User: The target is a RidA family protein from Pseudomonadota, and the binder is a nanobody.

Target sequence: MTLTTKVKISSGGAYESVFGYSRAVKADNQLHISGTCATPDFEKADAYEQTKSIMNTIASVIQQADMEMEDVVRTVVYVRDINDAEKVAKAHLETFGTIRPASTIVQVDSMLRTWQRVEIETYAIR

Starting nanobody: EVQLVESGGGLVQPGRSLTLSCAASGFDFDDNDMGWYRQAPGKQRELVALIIFGLTDYADSVKGRFTISRDNAKNSIYLQMNSLRPEDTALYYCAKLRADEDTPPEYAAAYWGQGTQVTVSS

Computed backbone of the complex, before any changes:
Amino acid sequence: MTLTTKVKISSGGAYESVFGYSRAVKADNQLHISGTCATPDFEKADAYEQTKSIMNTIASVIQQADMEMEDVVRTVVYVRDINDAEKVAKAHLETFGTIRPASTIVQVDSMLRTWQRVEIETYAIR
Amino acid sequence: EVQLVESGGGLVQPGRSLTLSCAASGFDFDDNDMGWYRQAPGKQRELVALIIFGLTDYADSVKGRFTISRDNAKNSIYLQMNSLRPEDTALYYCAKLRADEDTPPEYAAAYWGQGTQVTVSS
């Protein structure tokens, strides 16, 4: 049996204790980043700007994990409205154009806040 | 304009109960998280209770004695305080939280009111 080392990366945020989750979990060489939405400063922003906010948060978490954006192998993109896909794709391309992770984009009925247009799960392997 | 008005504070004997109320206006109450904080004289403001999407969490010092609740129809939150102790003496603040899942609860209050004083004394 191979022992897996798991390190929980916490934002310290209020949601972690309430929902029982971590900002990310590093399991050996794999980083699992929780679904991420834009910060509330982007409440009135379109899907492009919300995705840019998400990418900044993901980059910060990856840095905390002592990893690089080049280690990202998968993103899963949830949108409230599939018509926002072009705006999300623009921001995704700006961030991942050379990295080119596996990716899924699908529409969902809702996210936690009514103003949130985009949520992204991110996975990295070194 | 965000407004938060606390009420219900007072002087009470140890072991007794109080209910604090907070009336909120100027924002979409249903789509925002709320909390109660308190500040004793000479001490830093500390978290007492959170209510996030109807789920609650509490500071260890009040767990089992205090209950936060919300009434979206009245744009209000409440703090039921049972088995009060002298160390619960503080100015109690209602707070509107940032909707930011990465901000620690100690720094999550974006707005709060003037507070309502609770004094627990023999």

Where do they meet?

Expert: With each chain numbered sequentially, the target's site includes the Ser11 to Tyr15 loop, a helix bearing Val18 and Phe19, Arg23 on a strand, and loops around Pro40 and Arg113. The nanobody reaches it with CDR1 (Asp31, Asp33), CDR2 (Ile52 to Asp57) and CDR3 (Ala99 to Pro105). All structures and binding changes here are computed, and none is confirmed by measurement.

User: With the starting nanobody as the baseline, what happens to binding after F53N and P104T?

Expert: Predicted binding decreases. The binder's Phe53 nestles among the target's Tyr15, Phe19, Leu112 and Arg113, while Pro104 rests against the target's Gly12. The variant cannot be placed reliably. Losing the aromatic ring is a plausible cause, though either replacement could be responsible.

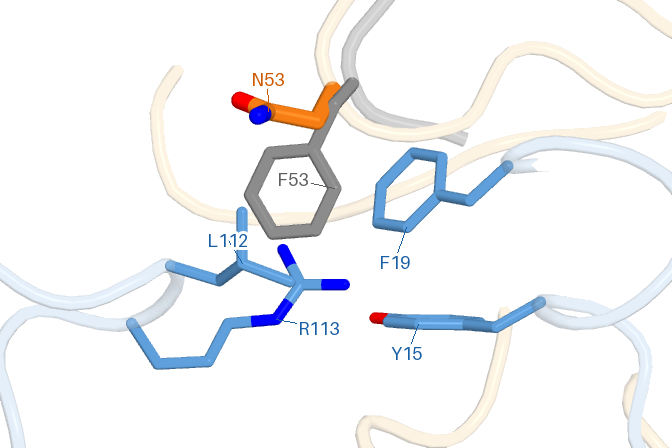
F53N, with the old side chain gray, the new one orange, and the target's Tyr15, Phe19, Leu112 and Arg113 blue. In every panel, a dashed line is a polar contact in that particular model; the description keeps to bonds found in a majority of the models.

User: If D100T and D102G were made, would binding suffer?

Expert: Yes, it is predicted to suffer. Asp100 touches the target's Pro40, and Asp102 hydrogen-bonds to its Ser11 and forms a salt bridge with its Arg23. The new arrangement is uncertain, but glycine has no side chain to offer either partner.

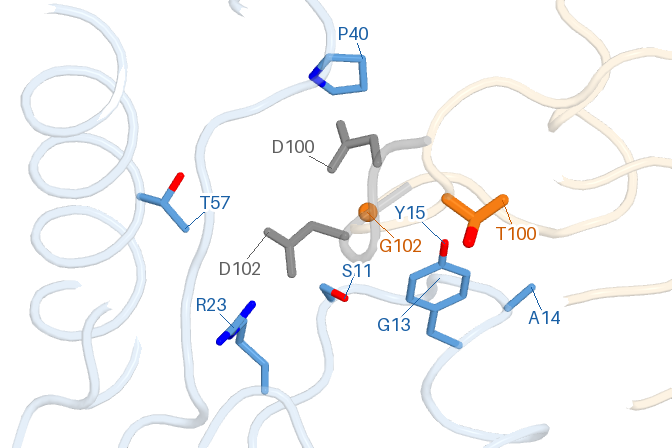
D102G and D100T near the target's Ser11, Arg23 and Pro40.

User: Summarise the binding consequence of the F53E and P104H variant.

Expert: Reduced binding is predicted, with no dependable structure. Glutamate would put a charge where Phe53 has largely nonpolar contacts, which the target's nearby Arg113 may not offset. Again, Pro104 changes too, so the cause stays ambiguous.

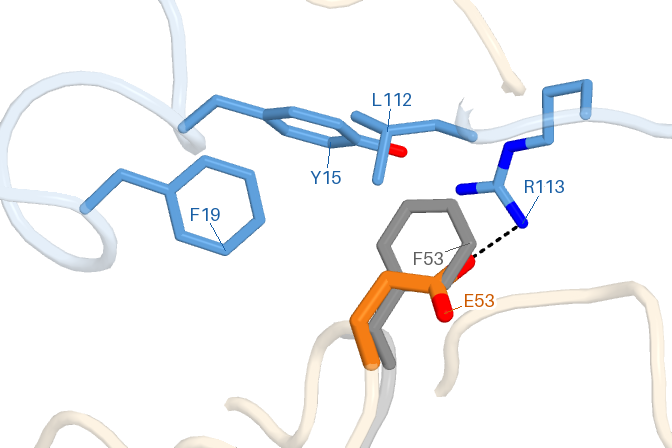
F53E among the target's Tyr15, Phe19, Leu112 and Arg113.

User: By your best estimate, does D33V strengthen, weaken or preserve binding?

Expert: Weakens it, by this prediction. Asp33 hydrogen-bonds to the target's Tyr15 and pairs with its positively charged Arg113. Valine can do neither, which probably explains the loss, although its own placement is unresolved.

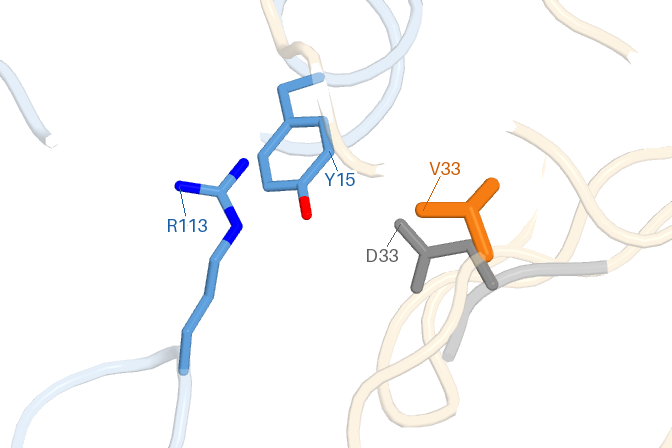
D33V beside the target's Tyr15 and Arg113.

User: Does D33E with I52R favour binding or disfavour it?

Expert: Strongly disfavours it, as modelled. Glutamate keeps Asp33's charge but reaches farther, and arginine brings a long, charged side chain to where Ile52 lies against the target's Ala14, Tyr15 and Val18. Either might crowd the interface, but there is no trustworthy structure to check.

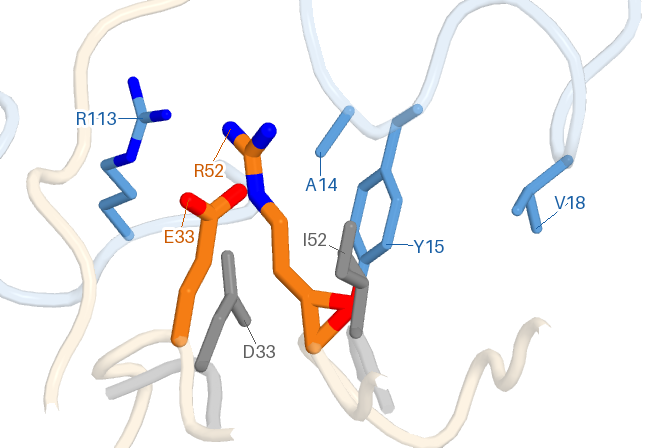
I52R and D33E with the target's Ala14, Tyr15, Val18 and Arg113.

User: Suppose L55D and E101R go in. What happens?

Expert: Predicted binding falls sharply. Leu55 covers the target's Val18 and Phe19, while Glu101 touches its Tyr15 and pairs with its Arg23. The new geometry is unclear, but a charge on a greasy patch and an arginine facing another arginine both look costly.

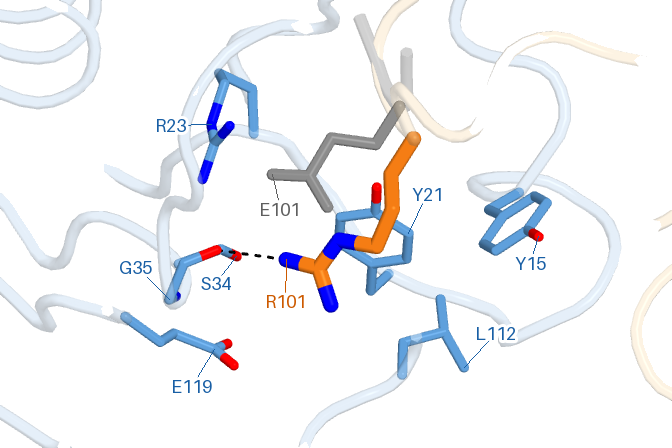
E101R near the target's Tyr15, Tyr21 and Arg23.

User: Would binding suffer with A99Q and P105Y?

Expert: No, it is expected to hold about steady. Gln99 still touches the target's Arg113 and Tyr105 its Ala14, though the binder's Thr103 loses its backbone hydrogen bond to Ala14. The starting nanobody remains the baseline.

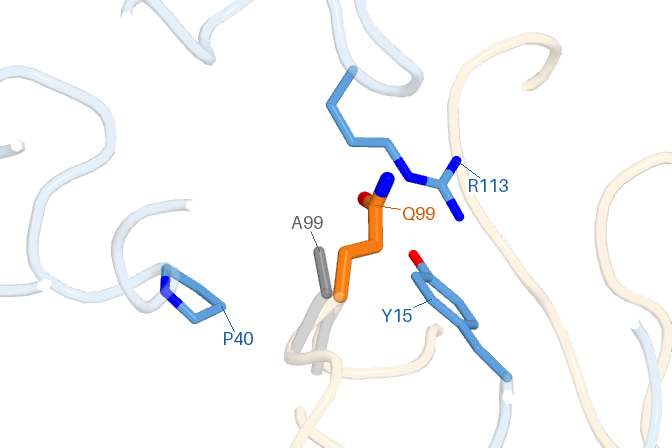
A99Q beside the target's Tyr15, Pro40 and Arg113.

User: What is the binding consequence of D102F?

Expert: Enhanced binding is predicted, and this becomes the baseline. Aspartate's hydrogen bond and salt bridge give way to a ring lying against the target's Ser11, Arg23 and Thr57, suggesting that covering this surface matters more than pairing charges there.

The binder's Glu101 also trades contact with the target's Tyr15 for contact with Ser11 and a backbone hydrogen bond to Gly13, while nearing the like-charged Glu16. The binder's Thr103 loses its backbone bond to the target's Ala14.

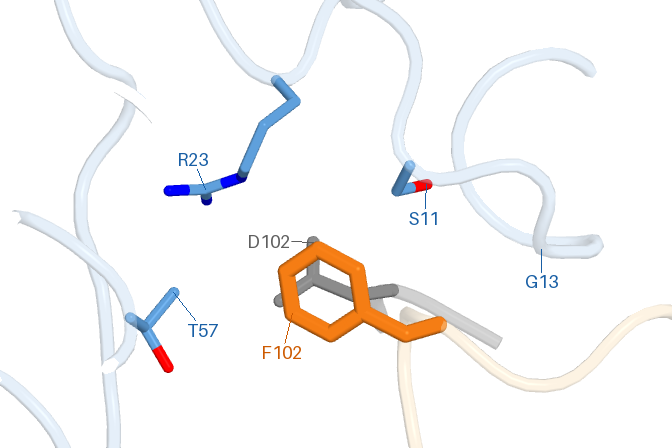
D102F with the target's Ser11, Gly13, Arg23 and Thr57.

User: Does R98N favour binding or disfavour it?

Expert: Heavily disfavours it in the prediction. Arg98 in CDR3 only grazes the target's Tyr15, and the variant has no reliable placement, so contacts don't explain this. The arginine may support the loop's shape.

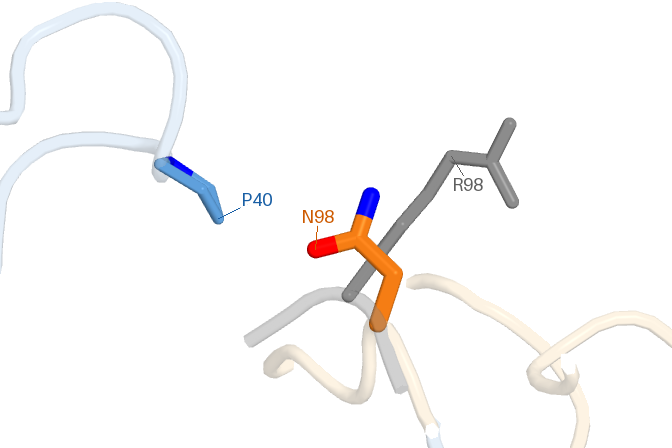
R98N with the target's Pro40.

User: What happens on introducing I52L and T103V?

Expert: Predicted binding increases, and both join the baseline. Leu52 keeps the target's Ala14, Tyr15 and Val18 as partners but gives up Phe19, while the binder's Asp33 and Phe53 gain contact with Tyr15. Val103, like the threonine, only brushes the target's Gly12 to Ala14. A snugger fit around Tyr15 may help, though neither replacement is tested alone.

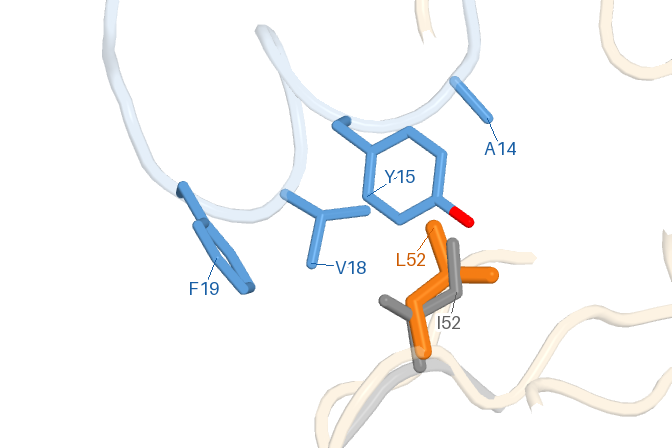
I52L beside the target's Ala14, Tyr15, Val18 and Phe19.

User: If D31S and L55Q were made, would binding suffer?

Expert: Yes, severely, according to the prediction. Asp31 hydrogen-bonds with the target's Arg113 and Thr114, whereas serine hardly reaches Thr114. Gln55 keeps leucine's contact with the target's Val18 but loses Phe19. Both a polar anchor and hydrophobic cover appear to erode.

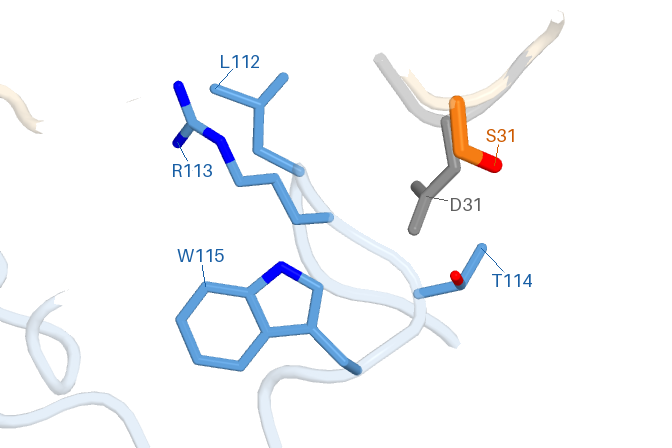
D31S near the target's Leu112, Arg113, Thr114 and Trp115.

User: Summarise the effect of the reversal F102D.

Expert: Reduced binding, as computed. Aspartate regains its bonds to the target's Ser11 and Arg23 but leaves Thr57. The binder's Glu101 loses backbone hydrogen bonds to the target's Ser11 and Gly13, and Phe53 parts from the target's Phe19. Gains elsewhere, including a salt bridge from Glu101 to the target's Arg113, apparently fall short.

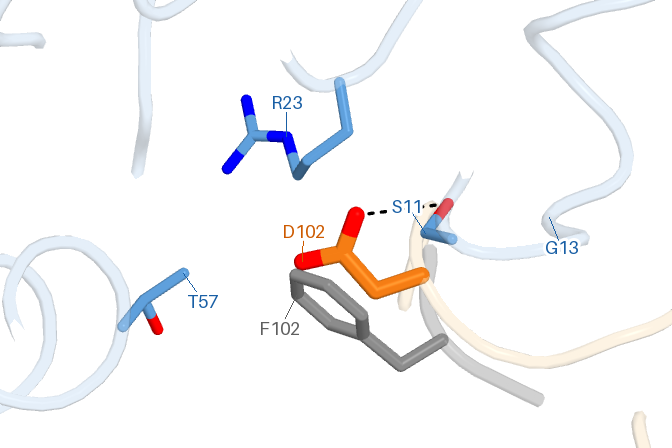
F102D with the target's Ser11, Gly13, Arg23 and Thr57.

User: Would you estimate that D31Y with D57Y strengthens, weakens or preserves binding?

Expert: Weakens it, by the computed estimate. Tyr31 loses aspartate's hydrogen bonds and merely skims the target's Arg113, while position 57 touches the target's Val18 either way. That points toward position 31 without isolating it.

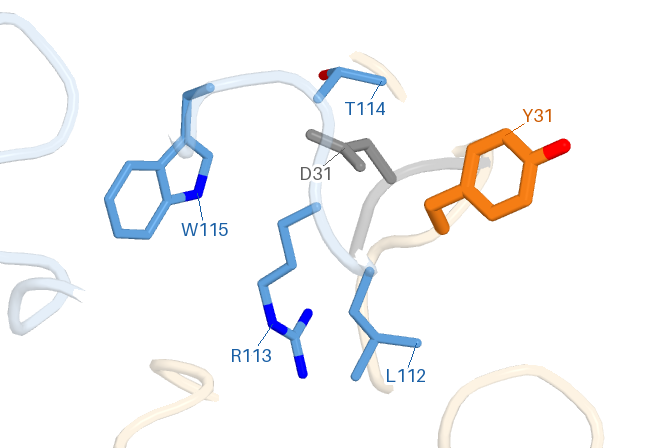
D31Y near the target's Leu112, Arg113, Thr114 and Trp115.

User: Do A99G and Y107L favour binding or disfavour it?

Expert: They favour it in the prediction, and both enter the baseline. Alanine and glycine alike make only glancing contact with the target's Tyr15, Pro40 and Arg113, and neither residue at 107 touches the target consistently. Contacts don't explain the gain; CDR3 may settle differently.

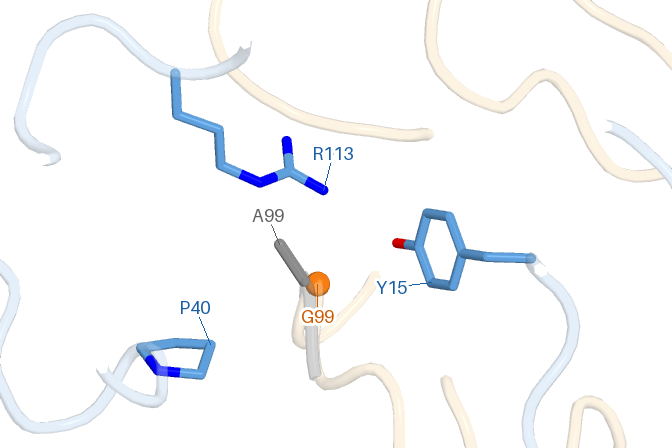
A99G beside the target's Tyr15, Pro40 and Arg113.

User: What happens to binding with D31L and P105Y?

Expert: It is predicted to drop steeply. Leu31 touches the target's Thr114 without aspartate's hydrogen bonds, and Tyr105 keeps proline's contact with its Ala14. The binder's Leu52 also loses Ala14, and Phe53 loses the target's Tyr15 and Phe19. Since P105Y is tolerated in an earlier pairing, D31L is the likelier cause.

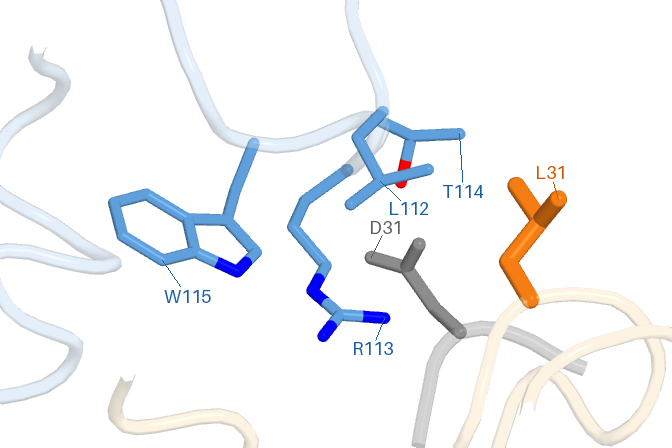
D31L near the target's Leu112, Arg113, Thr114 and Trp115.

User: Would binding suffer with G99D and F102L?

Expert: Yes, a large loss is predicted. Leu102 retains the target's Thr57 but not Ser11 or Arg23, and the binder's Phe53 and Glu101 lose the target's Phe19 and Ser11, respectively. Asp99 gains a salt bridge to the target's Arg113, and Arg98 gains one to its Asp41, yet these seem not to repay the lost packing.

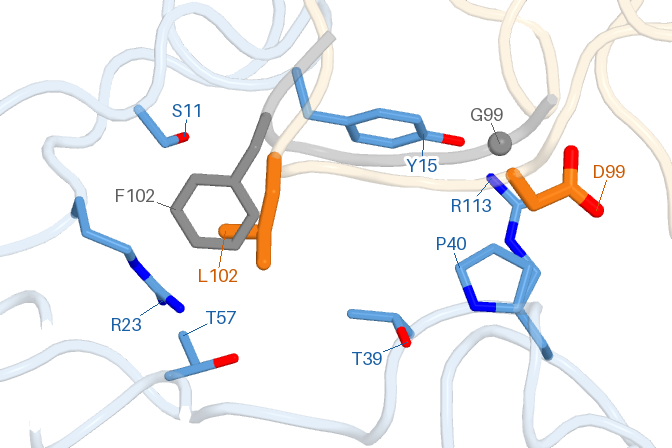
F102L and G99D near the target's Ser11, Arg23, Thr57 and Arg113.

User: Summarise the binding consequence of D33S.

Expert: Greatly reduced binding is predicted. Serine keeps the hydrogen bond to the target's Tyr15, but loses the packing there and the salt bridge to Arg113. The binder's Gly99 gains a backbone hydrogen bond to Arg113 as Asp31 loses one, and Phe53 leaves the target's Phe19. Together with D33V, this suggests that aspartate's charge and fit matter here.

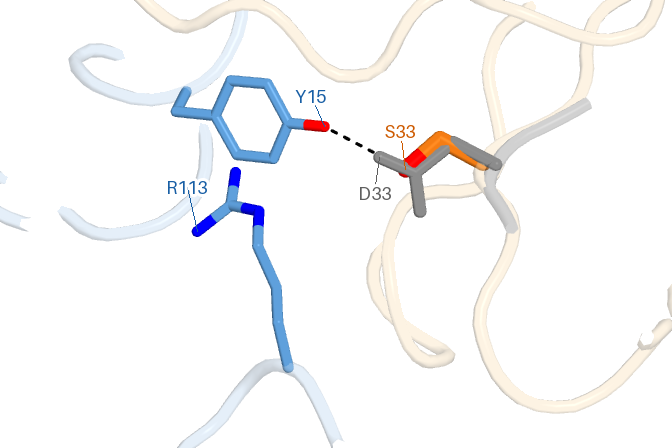
D33S beside the target's Tyr15 and Arg113.

User: Which design is best overall?

Expert: The one carrying I52L, A99G, D102F, T103V and Y107L. It is predicted to bind far better than the start, with moderate confidence in the modelled interface.

Final nanobody: EVQLVESGGGLVQPGRSLTLSCAASGFDFDDNDMGWYRQAPGKQRELVALILFGLTDYADSVKGRFTISRDNAKNSIYLQMNSLRPEDTALYYCAKLRGDEFVPPELAAAYWGQGTQVTVSS

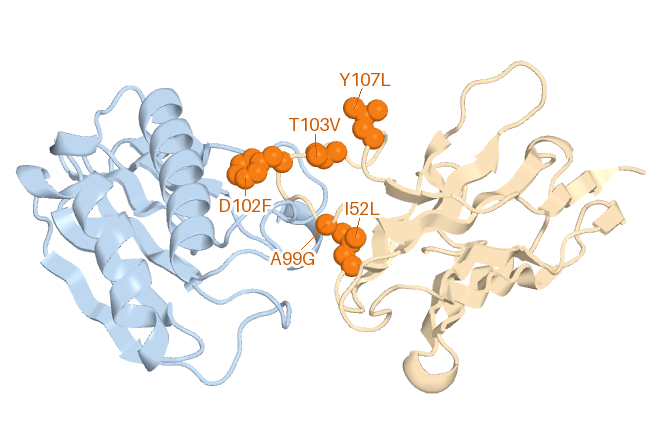
The final complex, with the target pale blue, the binder pale orange, and side chains that differ from the start as orange spheres.

User: What does this target want from a binder?

Expert: The predictions favour aspartates at binder positions 31 and 33, the first bonding to the target's Arg113 and Thr114, the second to its Tyr15 and Arg113. They favour hydrophobic Leu52, Phe53 and Leu55 over the target's Tyr15, Val18 and Phe19, although that evidence comes from paired replacements.

In CDR3, they favour phenylalanine at 102 against the target's Ser11, Arg23 and Thr57, with Arg98 and probably Glu101 retained. Val103, Gly99 and Leu107 belong to favoured variants, but their individual roles are unresolved.

The predictions argue against stripping CDR1 of its aspartates, putting polar or charged side chains on the hydrophobic patch, pointing a positive charge at the target's Arg23, and giving up close packing for an extra salt bridge.